The target is a FecR domain-containing protein from a bioreactor metagenome, possibly a single domain of it.

Target sequence: MVSETGEIRLNAAKRNFTVCTPRTESVTLESGELAAGTLRVEKADCFQTVAAISLDGKALPQSEKILVLHLTNVVNSGMVFDDNSFRLLRDWGGLPLLLRRGKAVIEMKSTADYRVEALSAVGEILGEVRGERQDGVFRFNADTGAFPGGVMAYQLRRR

Starting binder: GDDTIEDLKEILRIIKEMVEFLVDMLEAIEEEEKEDDHEDDEEKEMFKEMKELLIEVIQQFIQVMLLLLQSLKKS

Folding the sequences together gives this model.
């Protein structure tokens, strides 16, 4: 079992949070940039969480199959929220869901080059996203509004 | 992609473990807040901000879990 918790950092004043374990990392930030271990987020334009999950049992730097979640806020179409009432589970409502438009540059410290495929909320492949490798880092642009219906995740597979 | 039902189940398991960990963190923060009878308003505000941030992160991951469950039901 690799449920070992790694380093966790929480900064309430800056509203950022990181989780760093061998196979799973996440970064939560208001904007700008923040890194966990292998995962780095840059140029975030809104509050968002990015999580990287290794799917092949290997640690993230050596993984050949990675799921990257790109989480902004998801609301039902036409809903208006009092932000303070957002805490409780509600009926998850009808479709379509509204994804908050959010952008970031996502970087992975990795030994591999990856094919990046954007995924919808239901796991359908929406299209390929261009990534590039420079100086031991693989990077690509994340944008929840890049494809009709919204992008919630990316599948990275070693080339 | 091929059939990915096993991948979806594994992803759901990992996210569920992460959510459980985050809830444990939230509970630990709430317990620390109750045991600290501090007069410092800055520390009280810090606990509030920490809890609010964790709740937002938990909600984001719960939304993903629910969407993954919908995908499994369609399978």
């Amino acid at each position: 079992m690799v449920s070992e918790t790694g380093e966790i950092r929480l900064n309430a004043a800056k509203r950022n949070f990181t989780v760093c374990t061998p196979r799973t990392e996440s970064v939560t930030l208001e904007s700008g940039e923040l890194a966990a271990g292998t995962l780095r987020v840059e140029k975030a334009d809104c509050f968002q969480t990015v999580a990287a999950i290794s799917l092949d049992g290997k640690a993230l730097p050596q993984s050949e199959k990675i799921l990257v979640l790109h989480l902004t806020n998801v609301v039902n179409s036409g809903m208006v929220f009092d932000d303070n009432s957002f805490r409780l589970l509600r009926d998850w409502g009808g479709l379509p869901l509204l994804l908050r438009r959010g952008k970031a540059v996502i970087e992975m410290k990795s030994t591999a080059d990856y094919r990046v495929e954007a995924l919808s909320a239901v796991g359908e492949i929406l299209g390929e996203v261009r990534g590039e490798r420079q100086d031991g880092v693989f990077r690509f642009n994340a944008d929840t509004g890049a494809f009709p219906g919204g992008v919630m995740a990316y599948q990275l597979r070693r080339r | 992609g091929d059939d990915t039902i096993e991948d979806l189940k594994e992803i759901l398991r990992i996210i569920k473990e992460m959510v459980e960990f985050l809830v444990d963190m939230l509970e630990a923060i709430e317990e620390e807040e109750k045991e600290d009878d501090h007069e410092d308003d800055e520390e009280k505000e810090m606990f509030k901000e920490m809890k609010e941030l964790l709740i937002e992160v938990i909600q984001q991951f719960i939304q993903v879990m629910l969407l993954l469950l919908q995908s499994l039901k369609k399978s």

All structures and effects on binding below are a model's predictions, presumably reasonable but never measured.

The first round combined I15->L in the binder's first helix with E49->I in its second, and predicted affinity was preserved. Position 15 traded the target's L69 for its I53, while I49 settled against target A12, which the glutamate had only grazed. Elsewhere, binder E56 lost its salt bridge to target R15, so gains and losses may have cancelled. Neither substitution was kept.

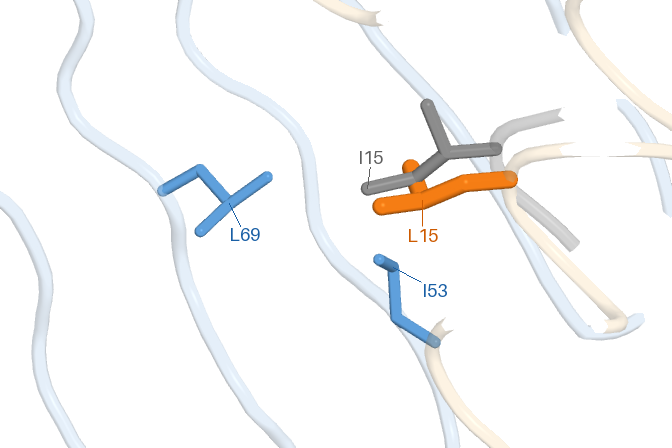
I15->L beside target I53 and L69, with the old side chain gray, the new one orange and target residues blue. Only one of the repeated predictions is pictured each time, with dashes for its possible hydrogen bonds; the text counts only contacts that most of the models share.

The short version for D7->E, in the first helix: likely no change in binding. The longer acid retained the salt bridge to target K65 and also reached target L55, but the extra reach apparently added little. D7 stayed.

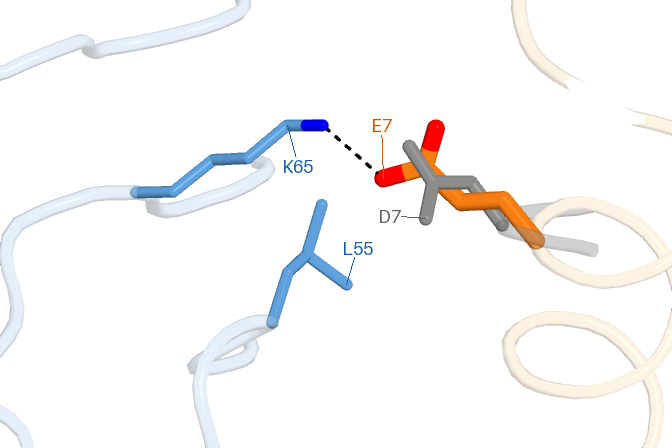
D7->E with target L55 and K65.

Together, Q60->K and F61->W appeared to compromise predicted binding. In the second helix, Q60 had hydrogen-bonded to target T49 and the backbone of target L71, while F61 lay against target T49, A51 and L71. Afterward, the binder could not be placed reliably. Lysine cannot accept hydrogen bonds as glutamine does, and tryptophan may have been too bulky, but either could have been responsible. Both were dropped.

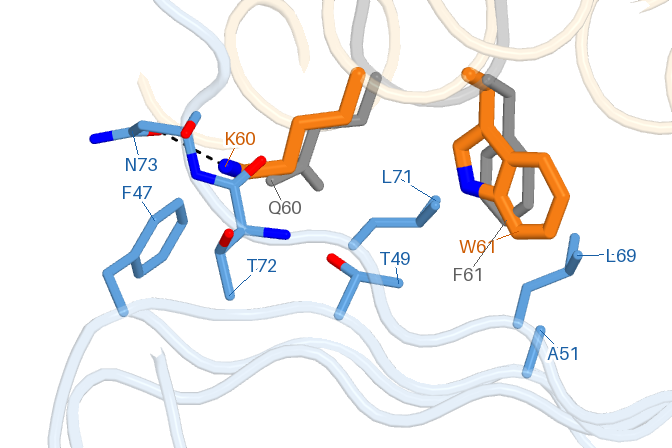
Q60->K and F61->W near target F47, T49, A51 and L71.

With M50->Q and L67->I in the second helix, binding would probably be improved. Q50 kept methionine's contacts with target L10 and A12. I67 still met target A121 and M152 and added target L97, suggesting that its branched shape suited this nonpolar patch. Credit could not be divided, and the pair went into the best design so far.

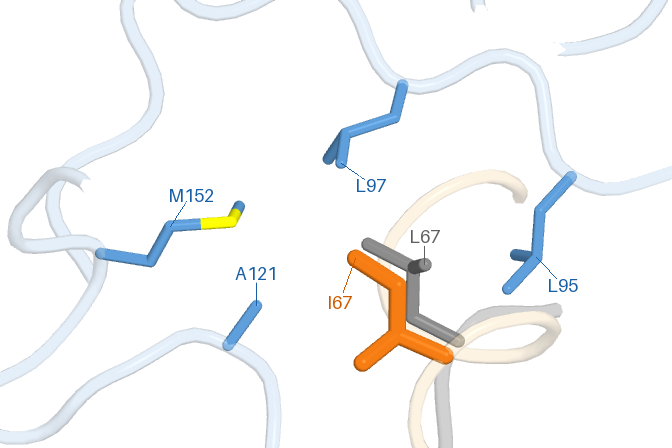
L67->I with target L95, L97, A121 and M152.

When F21->L was introduced into the best design so far, predicted binding declined. The first-helix phenylalanine had rested on target I8, which leucine hardly reached. Being hydrophobic was apparently insufficient without the ring's size, so F21 remained.

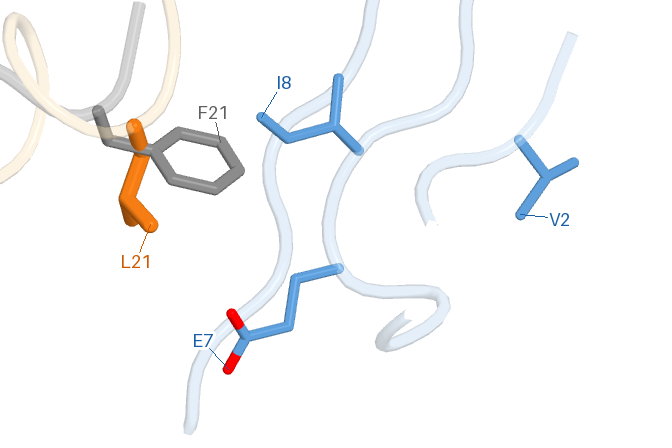
F21->L with target V2, E7 and I8.

Where L68->F was made, near the end of the second helix, the binder's predicted affinity climbed. Leucine had made no lasting target contact, whereas the ring reached target A121. Binder T4 and L8 also met G123 and V122 in the same target loop, so the larger side chain may have helped seat both helices there. F68 was carried forward.

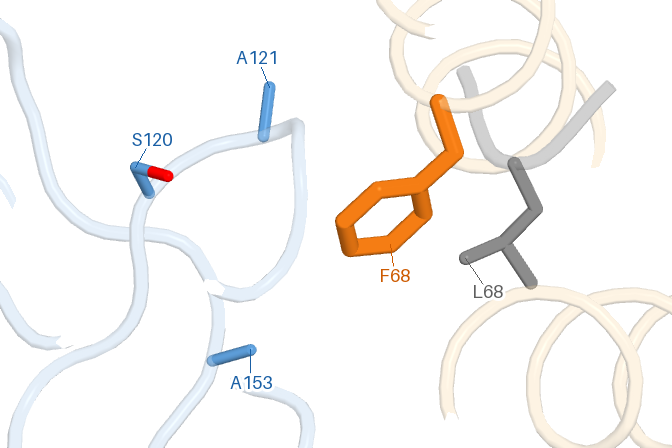
L68->F with target S120, A121 and A153.

For D7->N, the short version was likely better binding. The first-helix aspartate gave up its salt bridge with target K65, and asparagine instead hydrogen-bonded to the backbone of target G123. An amide can donate a hydrogen bond, which neither aspartate nor the glutamate tried earlier normally can, and that plausibly mattered more here than charge. N7 was adopted.

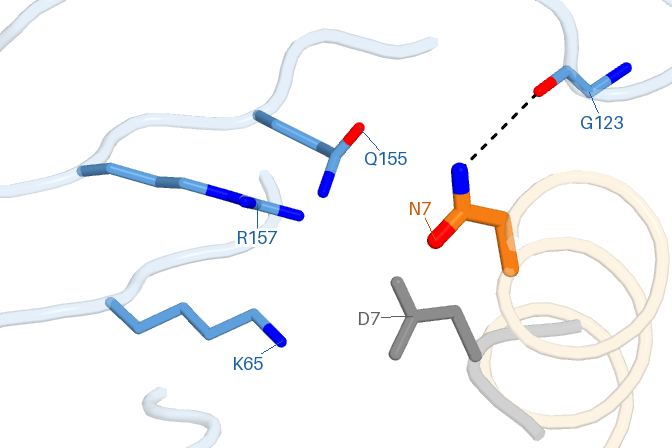
D7->N with target K65, G123, Q155 and R157.

In the predictions, L8->E with L53->Y appeared to compromise binding severely. In the first helix, E8 kept leucine's contact with target V122 but lost G123. In the second, Y53 lost target F47 while gaining hydrogen bonds to the backbone of target R15 and N16, and neighboring binder L54 lost target F17. A charge against nonpolar surface, a crowding ring, or both may have outweighed the new bonds. Both leucines stayed.

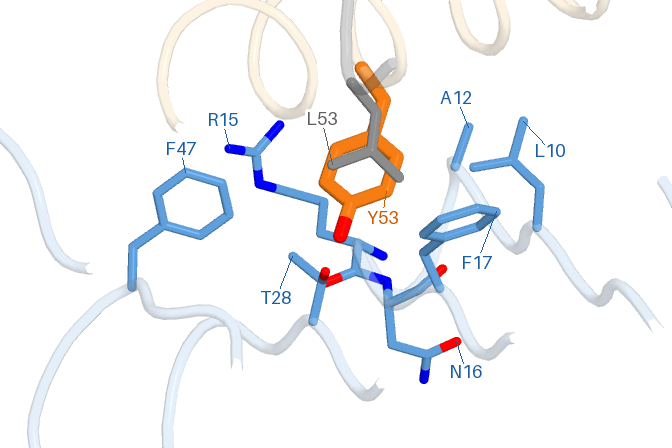
L53->Y with target L10, R15, N16, F17 and F47.

If Q70->M were made, late in the second helix, binding would probably be untouched. Both side chains leaned on target W92, and the more hydrophobic one found no new partner. Q70 was retained.

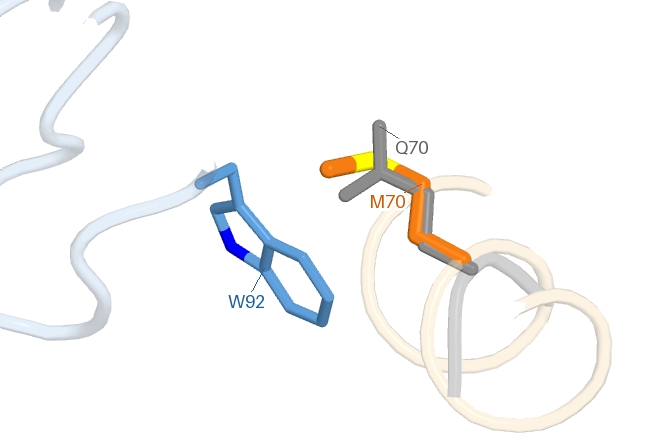
Q70->M with target W92.

When T4->V and E56->N entered together, modelled binding declined. At the start of the first helix, valine only brushed target G123, which threonine had contacted well. In the second, N56 remained against target F47 but could not form glutamate's salt bridge with target R15. That loss was a plausible cause, though it was not isolated, and the pair was discarded.

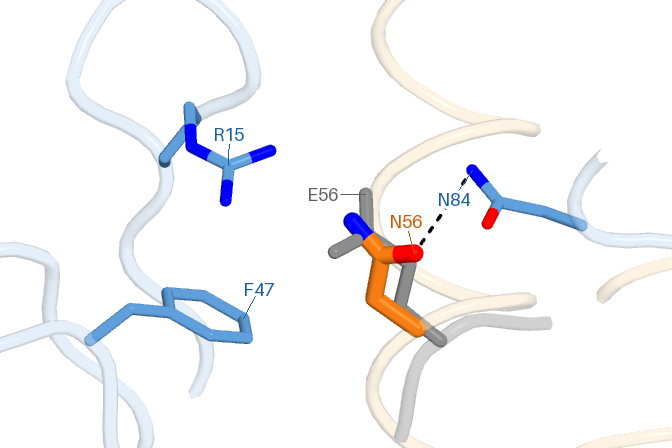
E56->N with target R15, F47 and N84.

With E17->D in the first helix, predicted affinity was preserved. Neither acid engaged the target consistently, so shortening the side chain presumably had little to disturb. E17 stayed.

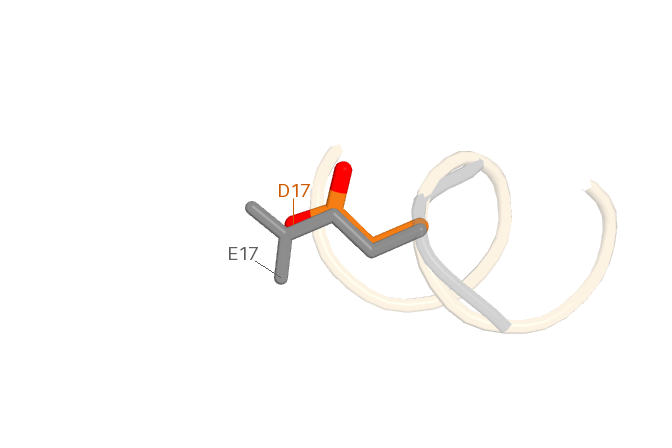
E17->D, with no target residue close enough to be drawn.

In short, M25->Q likely meant better binding. This first-helix methionine had touched target I8 and F17, while glutamine kept only I8. Binder N7 drew against target G123, but binder Q60 lost a hydrogen bond to the backbone of target T72. The contacts did not readily explain the gain. Q25 joined the best design so far.

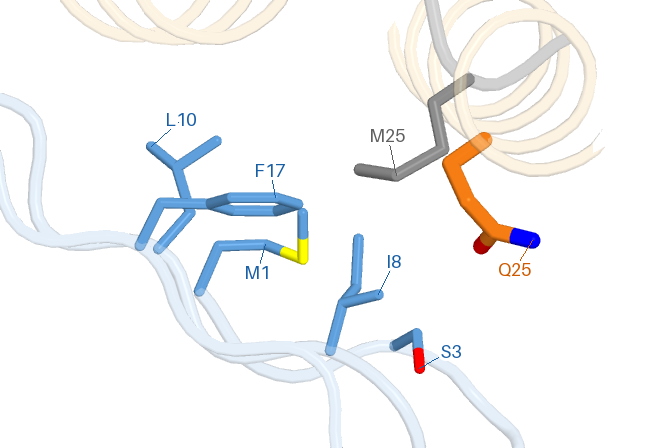
M25->Q with target M1, I8, L10 and F17.

E49->A appeared neutral in the model. Both residues merely skimmed target A12 from the second helix, suggesting that the charge contributed little, as the earlier isoleucine had also hinted. E49 was left in place.

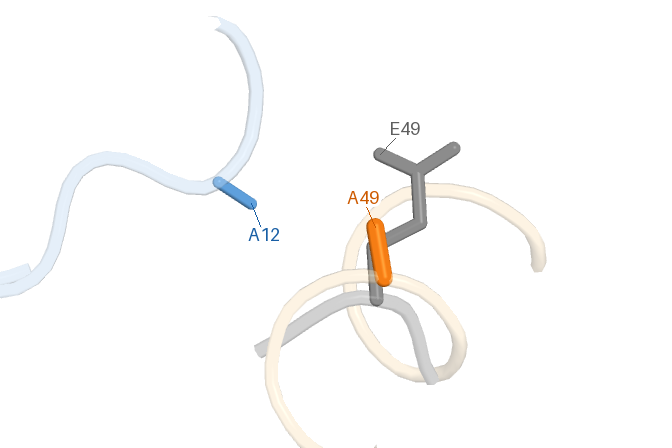
E49->A with target A12.

With V57->I and S71->G in the second helix, binding would probably be improved. I57 kept valine's partners, target F17 and T28, and its extra carbon may have filled the space more snugly. G71 gave up serine's hydrogen bond to the backbone of target A121 and most of its contact with target V122. Neither substitution was tested alone, and both were carried forward.

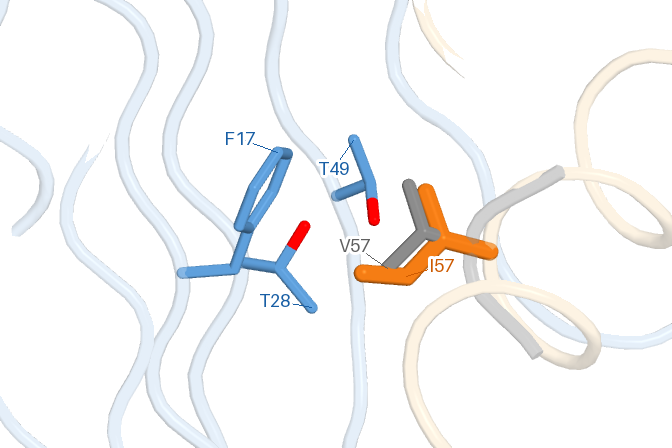
V57->I with target F17, T28 and T49.

When N7->I and Q50->W were introduced, predicted binding declined. Isoleucine in the first helix could not reproduce asparagine's hydrogen bonds to target Q155 and the G123 backbone. In the second helix, W50 kept target M1 and L10 and added A12. The lost bonds fitted the earlier lesson at position 7, although tryptophan's bulk could also have hurt. Neither was kept.

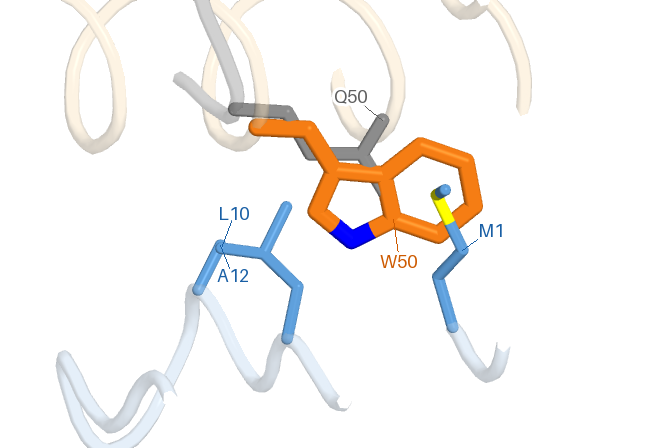
Q50->W with target M1, L10 and A12.

Where E56->D and F61->L were made in the second helix, computed affinity slipped. D56 retained both the salt bridge to target R15 and the contact with target F47, whereas L61 held target L71 but lost T49. The missing ring was the more visible suspect, but a shorter acid might also have paired less well. The pair was set aside.

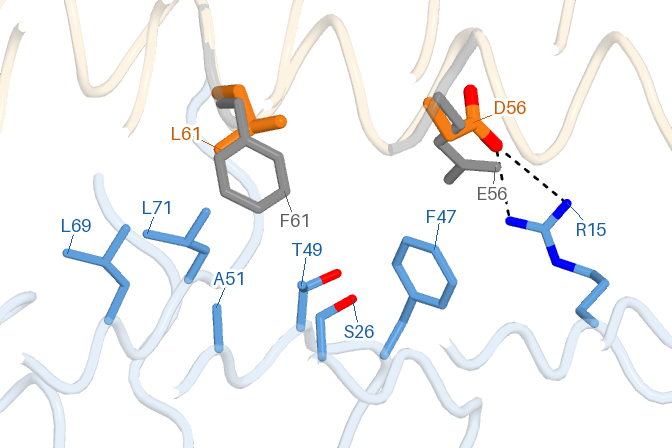
F61->L and E56->D with target R15, F47, T49 and L71.

The short version for L54->M with L66->F, both in the second helix: likely no change. M54 met target L10 and F17 just as leucine had, suggesting some tolerance for similar nonpolar side chains. L66 had scarcely reached target W92, and F66 found no regular partner. Both leucines remained.

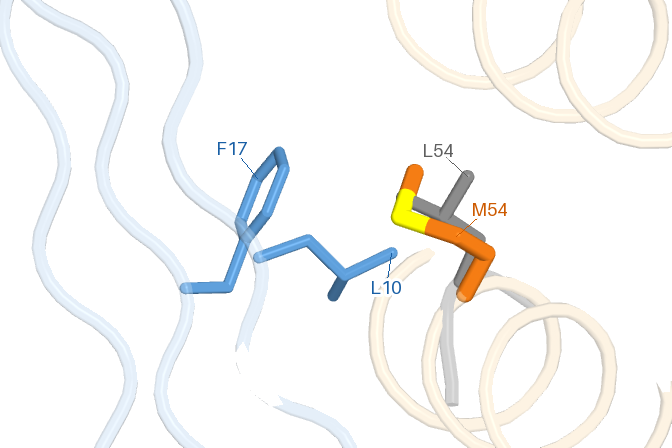
L54->M with target L10 and F17.

Tried alone, I15->L appeared neutral for predicted binding. Leucine firmed up the first helix's faint contact with target L69, but a closer touch did not bring a better outcome. I15 was retained.

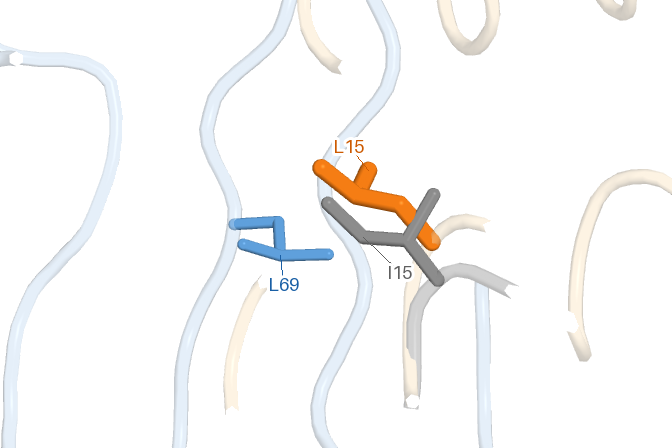
I15->L with target L69.

If E10->L and M18->Q were made in the first helix, binding would probably be unaffected. The binder's new L10 stayed against target L55 but lost the salt bridge to target K65, and binder N7 lost its hydrogen bond to target Q155. Position 18 remained marginal near target T24. Those polar contacts may have been dispensable, unless one substitution compensated for the other. Neither was adopted.

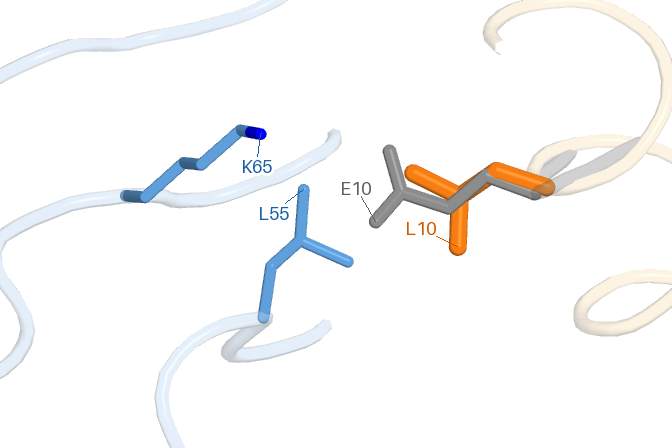
E10->L with target L55 and K65.

The best design overall carried D7->N, M25->Q, M50->Q, V57->I, L67->I, L68->F and S71->G. It had a confidently modelled interface and was predicted to bind far better than the starting binder.

Final binder: GDDTIENLKEILRIIKEMVEFLVDQLEAIEEEEKEDDHEDDEEKEMFKEQKELLIEIIQQFIQVMLIFLQGLKKS

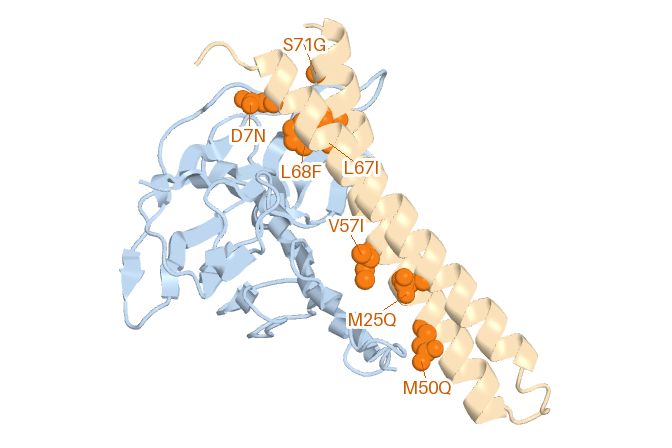
The final complex, with the target pale blue, the binder pale orange and side chains that differ from the start as orange spheres.

The predictions favored two helices covering the target's strands with well-fitted nonpolar side chains. Binder F21 supplied a large ring for target I8, and F61 another for target T49 and L71. Medium aliphatic residues at binder positions 53, 54 and 57 covered target L10, F17, T28 and F47, while those at 11, 14 and 64 covered target I53, L67 and L71. At the target's A121 to G123 loop and nearby M152, the favored design used L8, I67 and an aromatic residue at 68.

Its polar residues included a hydrogen-bonding amide at binder position 7 for the target's G123 backbone, glutamate at 56 for target R15, and glutamine at 60 for target T49. Glutamine was also favored over methionine at 25, for unclear reasons, while binder positions 15, 17, 49 and 70 seemed to offer little to gain.

The predictions argued against shrinking F21. With less certainty, because the substitutions came in pairs, they also disfavored a charge at binder position 8, lysine at 60, large rings at 50 or 53, and replacing N7, E56 or F61.